User: The target is peptide-methionine (S)-S-oxide reductase from Paenibacillus: MSTQHTEYRSQSDEQLTLAMGCFWSPEALFGQFTGVIQTATGYAGGTTSHPTYRELGDHSESIEMTFHPQEISLEQLLCCFWDNHRPDAINGYKGRQYMSILFYRNQQQYEVILRVQQQYAPESLSTEIVPYTDFTEAEERHQKYYLQRKPELFKGWVDHLGNHENLFHSTIGTRLNALSKGHMTWADIIKEWENKELQHVAKRQRHNILEWIQQSSTND

The starting design is a 64-residue minibinder: RRLTLDEAKRLYLRRYKAYQAAAKRVVIQGDGSPASVRAYRRTQRQFRRARRRFFRMAERARRQ

Co-folded model of the target and the binder:
Amino acid sequence: MSTQHTEYRSQSDEQLTLAMGCFWSPEALFGQFTGVIQTATGYAGGTTSHPTYRELGDHSESIEMTFHPQEISLEQLLCCFWDNHRPDAINGYKGRQYMSILFYRNQQQYEVILRVQQQYAPESLSTEIVPYTDFTEAEERHQKYYLQRKPELFKGWVDHLGNHENLFHSTIGTRLNALSKGHMTWADIIKEWENKELQHVAKRQRHNILEWIQQSSTND
Amino acid sequence: RRLTLDEAKRLYLRRYKAYQAAAKRVVIQGDGSPASVRAYRRTQRQFRRARRRFFRMAERARRQ
Repeated sequence: MSTQHTEYRSQSDEQLTLAMGCFWSPEALFGQFTGVIQTATGYAGGTTSHPTYRELGDHSESIEMTFHPQEISLEQLLCCFWDNHRPDAINGYKGRQYMSILFYRNQQQYEVILRVQQQYAPESLSTEIVPYTDFTEAEERHQKYYLQRKPELFKGWVDHLGNHENLFHSTIGTRLNALSKGHMTWADIIKEWENKELQHVAKRQRHNILEWIQQSSTND
Repeated sequence: RRLTLDEAKRLYLRRYKAYQAAAKRVVIQGDGSPASVRAYRRTQRQFRRARRRFFRMAERARRQ
């Protein structure tokens, strides 16, 4: 556990990269779902190299997630995307900082994106649907933003997992961020990690994580 | 010669549609012909240029 973050072991796991405004809230939003393995905030969609928060260029604030498609489908994630922002109401006063964008990696993602768009906003041009090219992870202060605003919980889990990097790239880190934003309860997290049918975490890691979840829920 | 904000938005959206179609042909359908690859590169540049113009103009208009 402490020498590595939660391992990502399925060959069929997929990635989705999207923008839907400020990247703090969607990282927490998507972090609540069983089947979402990892999230990161970052920058995508522009042309400049090495974007940062202060030197964003023409990139947009984006998130990238890894998910297990047997536990959550691309279609479900895309429904969440359209249900949770107004593409025509996103206004960026700093160029393209806040945009509605879906980045497709292959034909299957492209076709699913168009199918879901047909249900939500047929013929709309307010969401850019473009090929994936690159994603630059944002600075540490932007990862798991809501979790970091609970310093005792954050520090306790960093210590348990060994370092910040292990927490930021772990599955449990996504759930704790969602919890901290108010999308989940401790009961939701405990129920998920008690479920022996979920295959995204090794059995030994599941037991260790569950024990610390239970301790954290009593202490906070 | 100067575009209005509305004209810049329409140009940006028109260039987006052209880029989207060319990207579909090359990236999704696998059309590697020289003509299709050239169209993909051309529409991508045109889209990025129109995009930069429109968002720059929109930002300037909001400050006034």

Where does it sit on the target?

Reply: The binder's first helix runs along the target's loop residue Leu125 and the strand from Glu128 to Pro131, reaching Tyr104, Asn106, Gln107 and Tyr110. Its second helix faces target loops carrying Gly45, Thr47, Asp58, Gly92, Arg96 and Met99. All structures here, and all gains or losses in binding, are computed rather than measured.

User: What happens in the first trial, F55N?

Reply: It is predicted to bind worse than the start. Phe55, on the binder's second helix, rests against target Arg96 and Met99. A small polar asparagine probably cannot cover that surface as the ring does, though the variant has no reliable placement to inspect.

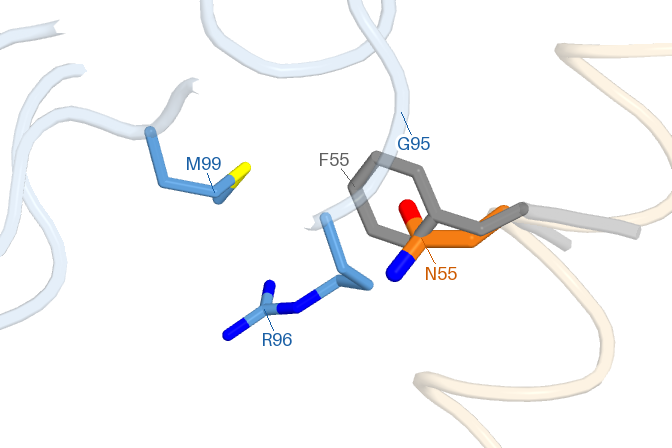
F55N beside target Gly95, Arg96 and Met99, with the old side chain gray, the new one orange and target residues blue. Throughout, dashed lines are the polar contacts of just the one model drawn; the discussion ignores those that don't recur across predictions.

User: And Y12F?

Reply: Computed binding drops far below that of the start. Binder Tyr12 hydrogen-bonds to target Glu128, and phenylalanine lacks the necessary hydroxyl. The new contacts are uncertain, but losing that bond is the likely cause.

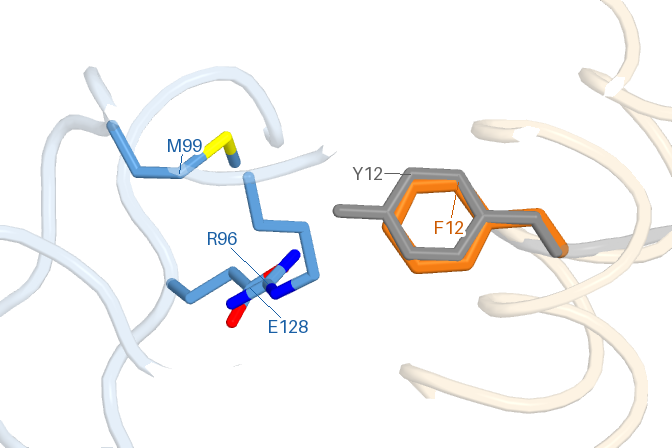
Y12F, overlaid on the earlier design's pose, with target Arg96, Met99 and Glu128.

User: What does K17N do?

Reply: It scores far below the start. Binder Lys17 lies against target Leu125, presumably using the hydrocarbon stretch of its side chain. The shorter asparagine may be unable to match that, although how this variant docks is unclear.

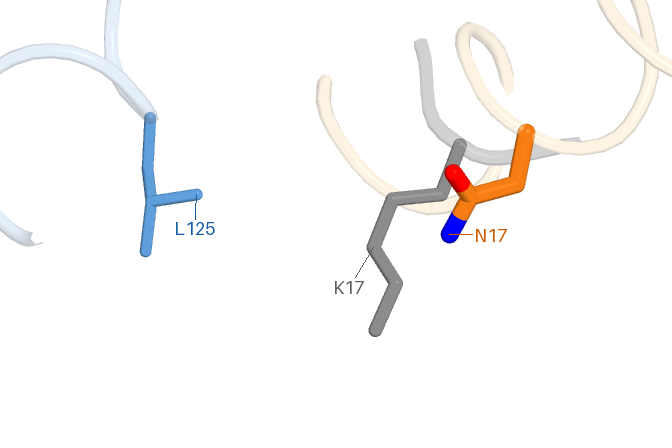
K17N beside target Leu125.

User: How does I28V fare?

Reply: It is predicted to bind more tightly and becomes the current lead. Binder Ile28 touches target Tyr104, Asn106, Gln107 and Tyr110, and valine keeps all but Asn106. Binder Val27 also gains contact with target Tyr104, and binder Arg62 with target Tyr93. Trimming one carbon may let the helix settle closer while keeping a nonpolar group against the rings.

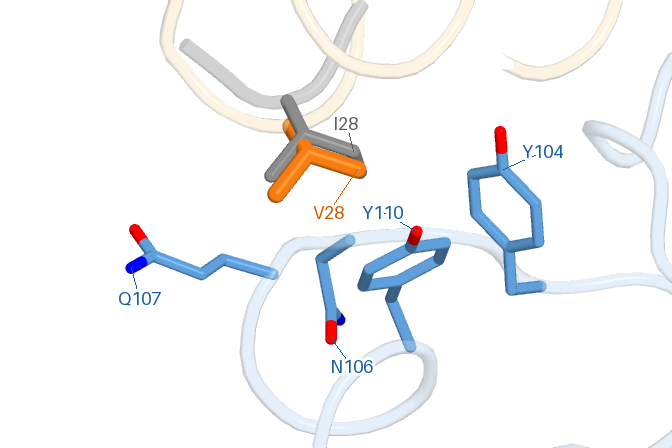
I28V among target Tyr104, Asn106, Gln107 and Tyr110.

User: With Val28 in place, what about K24Y?

Reply: Computed binding is essentially unchanged, so the current lead keeps Lys24. Either side chain touches target Tyr110, and an added contact between binder Phe55 and target Gly92 brings no evident benefit.

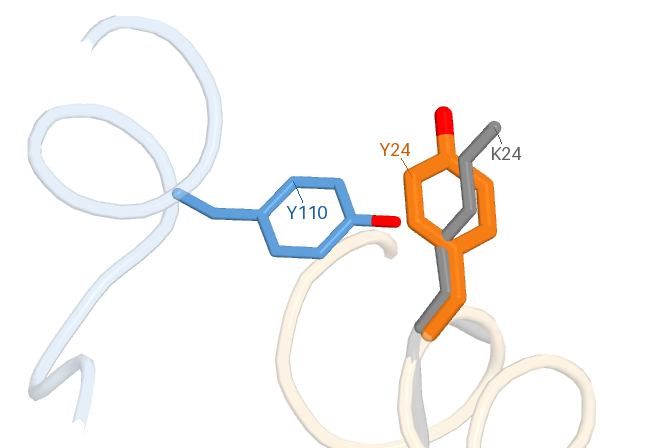
K24Y beside target Tyr110.

User: What comes of A23M?

Reply: This replacement is predicted to destabilize the complex greatly. Binder Ala23 sits against target Pro131, where a methyl group fits but a long methionine may not. Crowding is only an inference, since the variant cannot be placed with confidence.

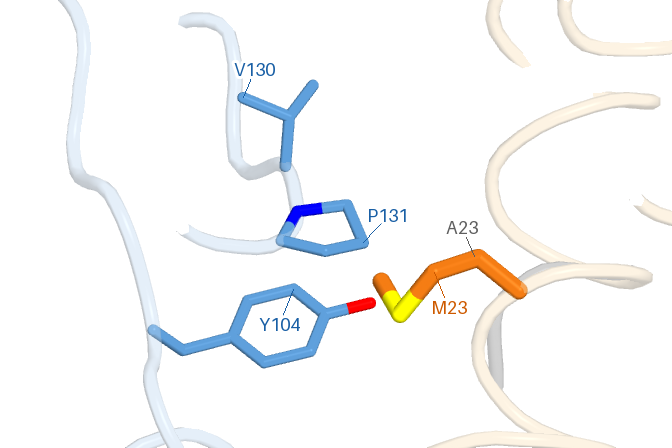
A23M, overlaid on the earlier design's pose, with target Tyr104, Val130 and Pro131.

User: And R51Y, on the second helix?

Reply: It scores below the current lead. Binder Arg51 forms a salt bridge with target Asp58, hydrogen-bonds to the Gly45 backbone and lies against Arg96 despite their like charges. Tyrosine instead bonds to the target's Gly95 backbone and touches Gly95, Arg96 and Met99, while binder Phe55 loses its hold on the latter two. New contacts elsewhere, including binder Tyr40 with target Pro131, apparently do not make up for the lost salt bridge and ring packing.

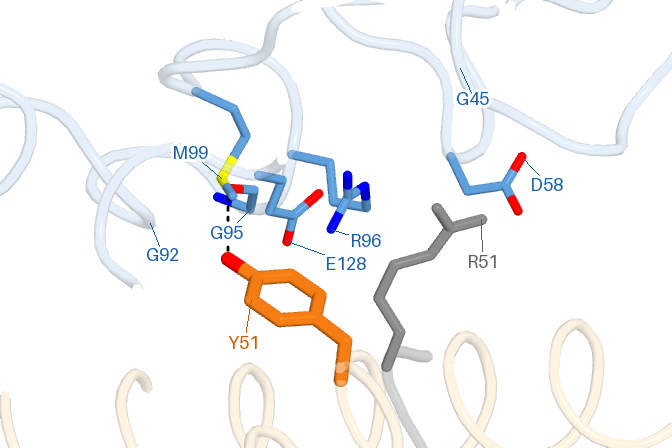
R51Y with target residues including Gly45, Asp58, Gly95, Arg96 and Met99.

User: What is the result of L13K?

Reply: Computed binding goes down. Both leucine and lysine at this binder position touch target Leu125, so the contacts alone do not explain it. A charged group may simply suit that nonpolar neighbour less well.

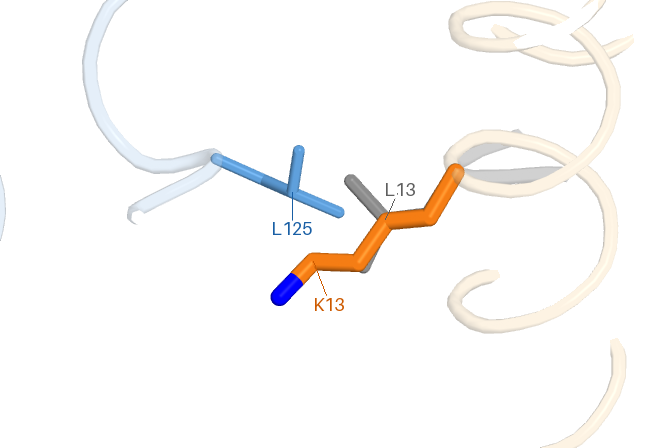
L13K beside target Leu125.

User: What about K17E?

Reply: It is predicted to bind much more weakly. Glutamate makes no lasting target contact, and binder Leu13 and Tyr16 also come away from target Leu125. Binder Arg51 switches its salt bridge from target Asp58 to Glu128, and binder Arg52 takes over Asp58. Together with K17N, this suggests that lysine's long side chain helps hold the cluster around Leu125 together.

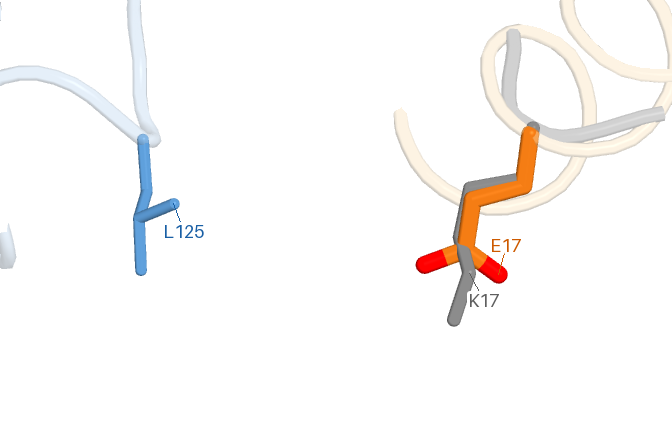
K17E beside target Leu125.

User: How does Y12F do now that the binder carries Val28?

Reply: It scores far below the current lead, again with no dependable docking arrangement. The same result in both backgrounds supports the importance of the hydrogen bond from binder Tyr12 to target Glu128.

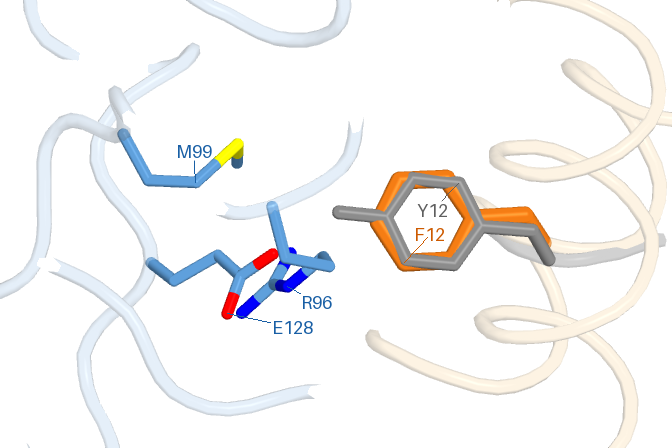
Y12F with target Arg96, Met99 and Glu128.

User: And A23I?

Reply: The prediction is weaker binding. Isoleucine touches target Tyr110 instead of Pro131. Binder Tyr19 leaves target Val130 and Pro131, and binder Lys24 leaves Tyr110. Hydrogen bonds appear from binder Tyr16 to the target's Thr127 backbone, and from binder Gln20 to target Tyr110 and the Ile129 backbone. The extra bulk seems to shift the helix at a cost those bonds do not repay.

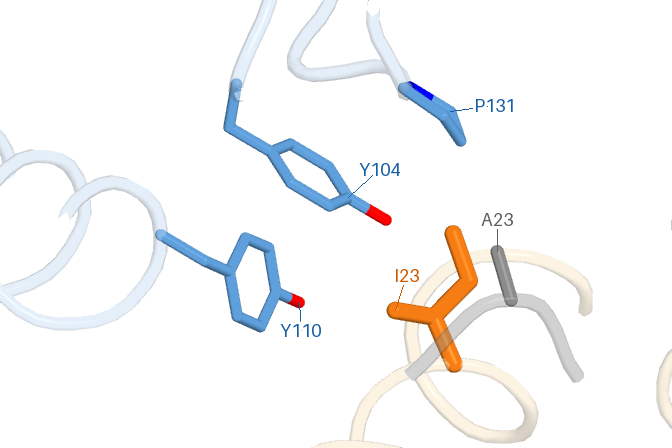
A23I with target Tyr104, Tyr110 and Pro131.

User: What does A23L give?

Reply: Computed binding falls steeply, and the binder's position becomes uncertain. As with methionine and isoleucine, the likely trouble is too little room where alanine meets target Pro131.

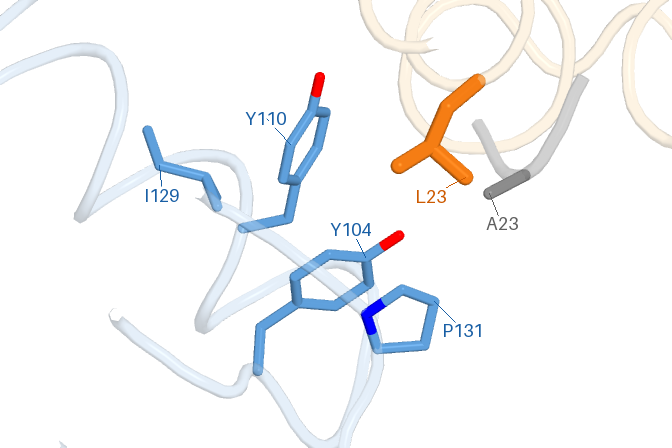
A23L with target Tyr104, Tyr110, Ile129 and Pro131.

User: How about F55R?

Reply: It is predicted to bind far worse than the current lead. There is no trustworthy picture of the new contacts, but the replacement removes the ring from target Arg96 and Met99 and could bring a positive charge up against Arg96. Both this and F55N point to a preference for a nonpolar surface here.

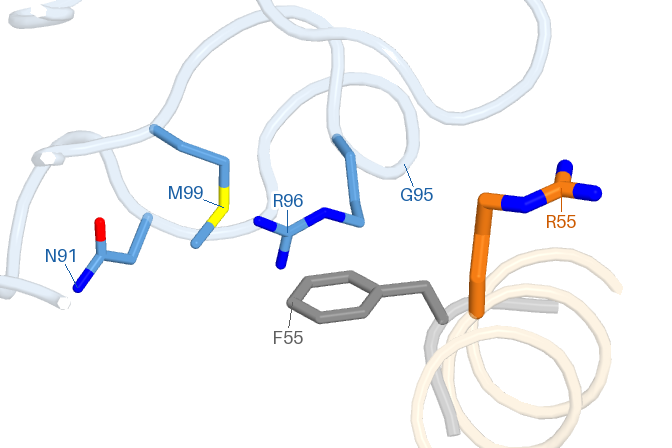
F55R with target Asn91, Gly95, Arg96 and Met99.

User: What happens with F47Y?

Reply: It is predicted to stabilize the complex, and joins Val28 in the current lead. Phe47, on the binder's second helix, only grazes target Glu128, whereas tyrosine hydrogen-bonds to it. Binder Phe55 also picks up target Gly95. The added hydroxyl probably helps by giving the carboxylate another donor alongside binder Tyr12.

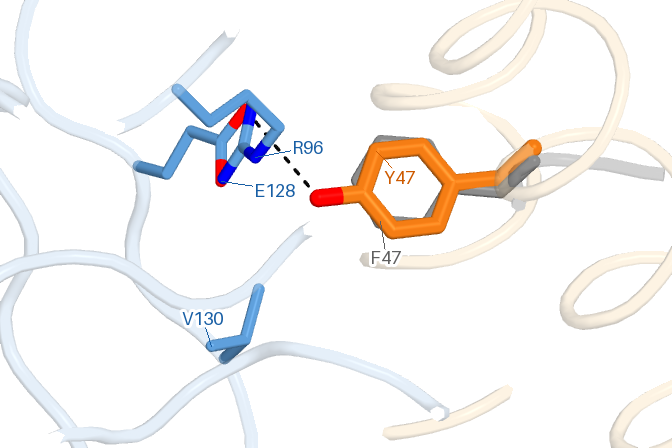
F47Y with target Arg96, Glu128 and Val130.

User: And V28L?

Reply: That scores below the current lead. Leucine keeps valine's contacts with target Tyr104, Gln107 and Tyr110 and adds Asn106, but binder Val27 loses Tyr104. This mirrors the original isoleucine, suggesting that a larger side chain holds its neighbour away from the target.

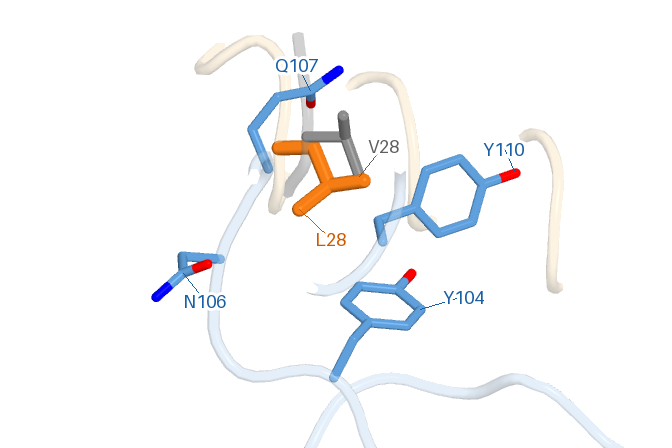
V28L among target Tyr104, Asn106, Gln107 and Tyr110.

User: How does A23S turn out?

Reply: It is predicted to bind more weakly. Serine keeps the contact with target Pro131 and adds a hydrogen bond to target Tyr104, so the contacts offer no clear cause. Taking its hydroxyl out of water may cost more than the bond returns.

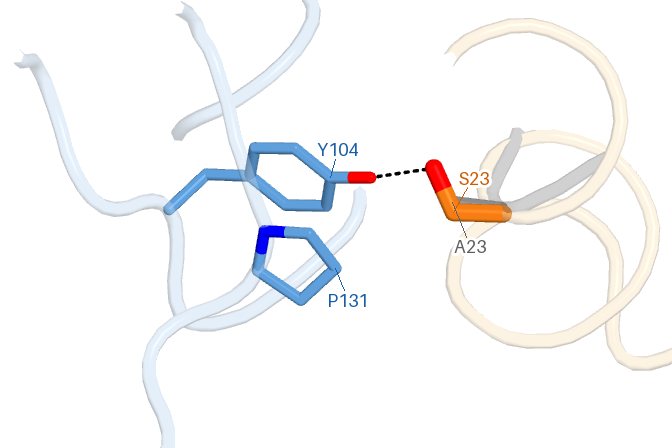
A23S with target Tyr104 and Pro131.

User: What about V28E?

Reply: Computed binding goes down sharply. Glutamate still touches target Gln107 and Tyr110 but loses valine's contact with Tyr104. A carboxylate is probably poorly accommodated against this largely aromatic patch.

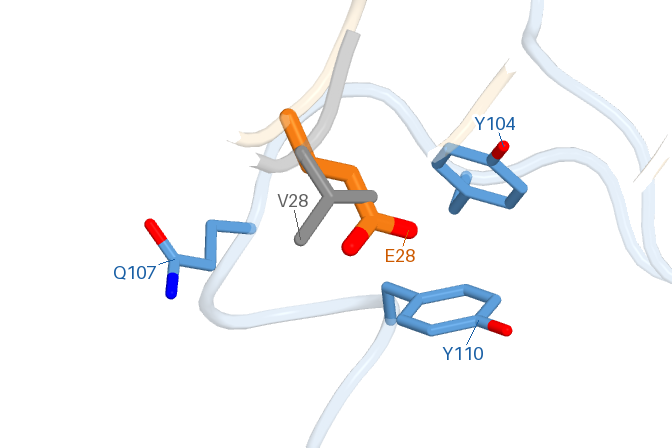
V28E with target Tyr104, Gln107 and Tyr110.

User: And R62S?

Reply: It scores above the current lead and is kept. Arg62, near the end of the binder's second helix, hydrogen-bonds to the backbone of target Gly92, while serine rests against target Tyr93. Giving up a hydrogen bond does not itself explain a gain, but a small side chain may let the helix lie closer to this loop.

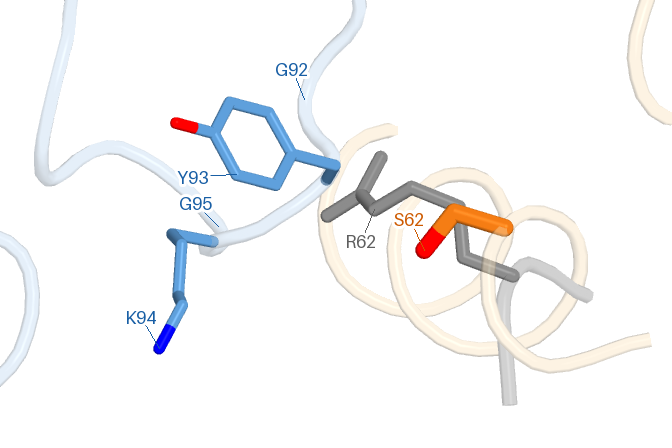
R62S with target Gly92, Tyr93, Lys94 and Gly95.

User: Which design comes out best overall?

Reply: The one carrying I28V/F47Y/R62S: RRLTLDEAKRLYLRRYKAYQAAAKRVVVQGDGSPASVRAYRRTQRQYRRARRRFFRMAERASRQ

It is predicted to bind far better than the start, and its interface is modelled with confidence. Near Ser62, binder Ala58 touches target Gly92, while binder Glu59 makes a backbone-to-backbone hydrogen bond with Gly92 and lies against target Tyr93 and Lys94.

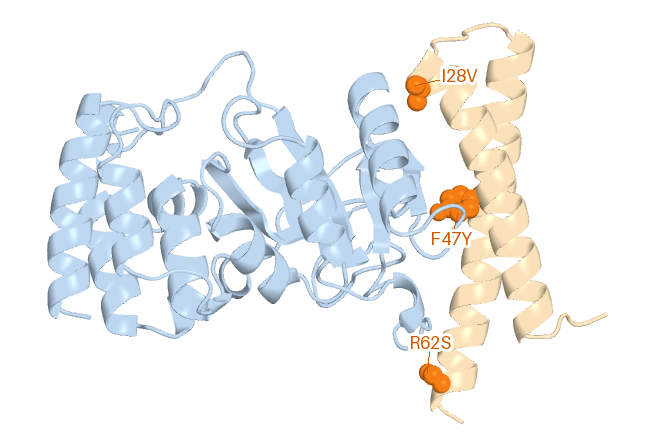
The whole final complex, with the target pale blue, the binder pale orange and side chains that differ from the start as orange spheres.

User: So what does this target want from a binder?

Reply: The predictions favor tyrosines at binder positions 12 and 47, both hydrogen-bonding to target Glu128, and arginine at 51 to pair with target Asp58. They favor the binder's Leu13, Tyr16 and Lys17 gathered around target Leu125, and its Tyr19 and small Ala23 against target Pro131, though Tyr16 and Tyr19 are never varied. A compact valine at 28 suits the target's Tyr104 and Tyr110 patch, phenylalanine at 55 suits its Arg96 and Met99, and serine is preferred to arginine at 62, beside its Tyr93. Position 24 accepts lysine or tyrosine.

On the binder, the predictions argue against removing the hydroxyl at 12, putting lysine at 13 or shorter polar residues at 17, adding bulk or polarity at 23, placing larger or acidic residues at 28, trading Arg51 for tyrosine, and replacing the ring at 55 with a polar or charged group.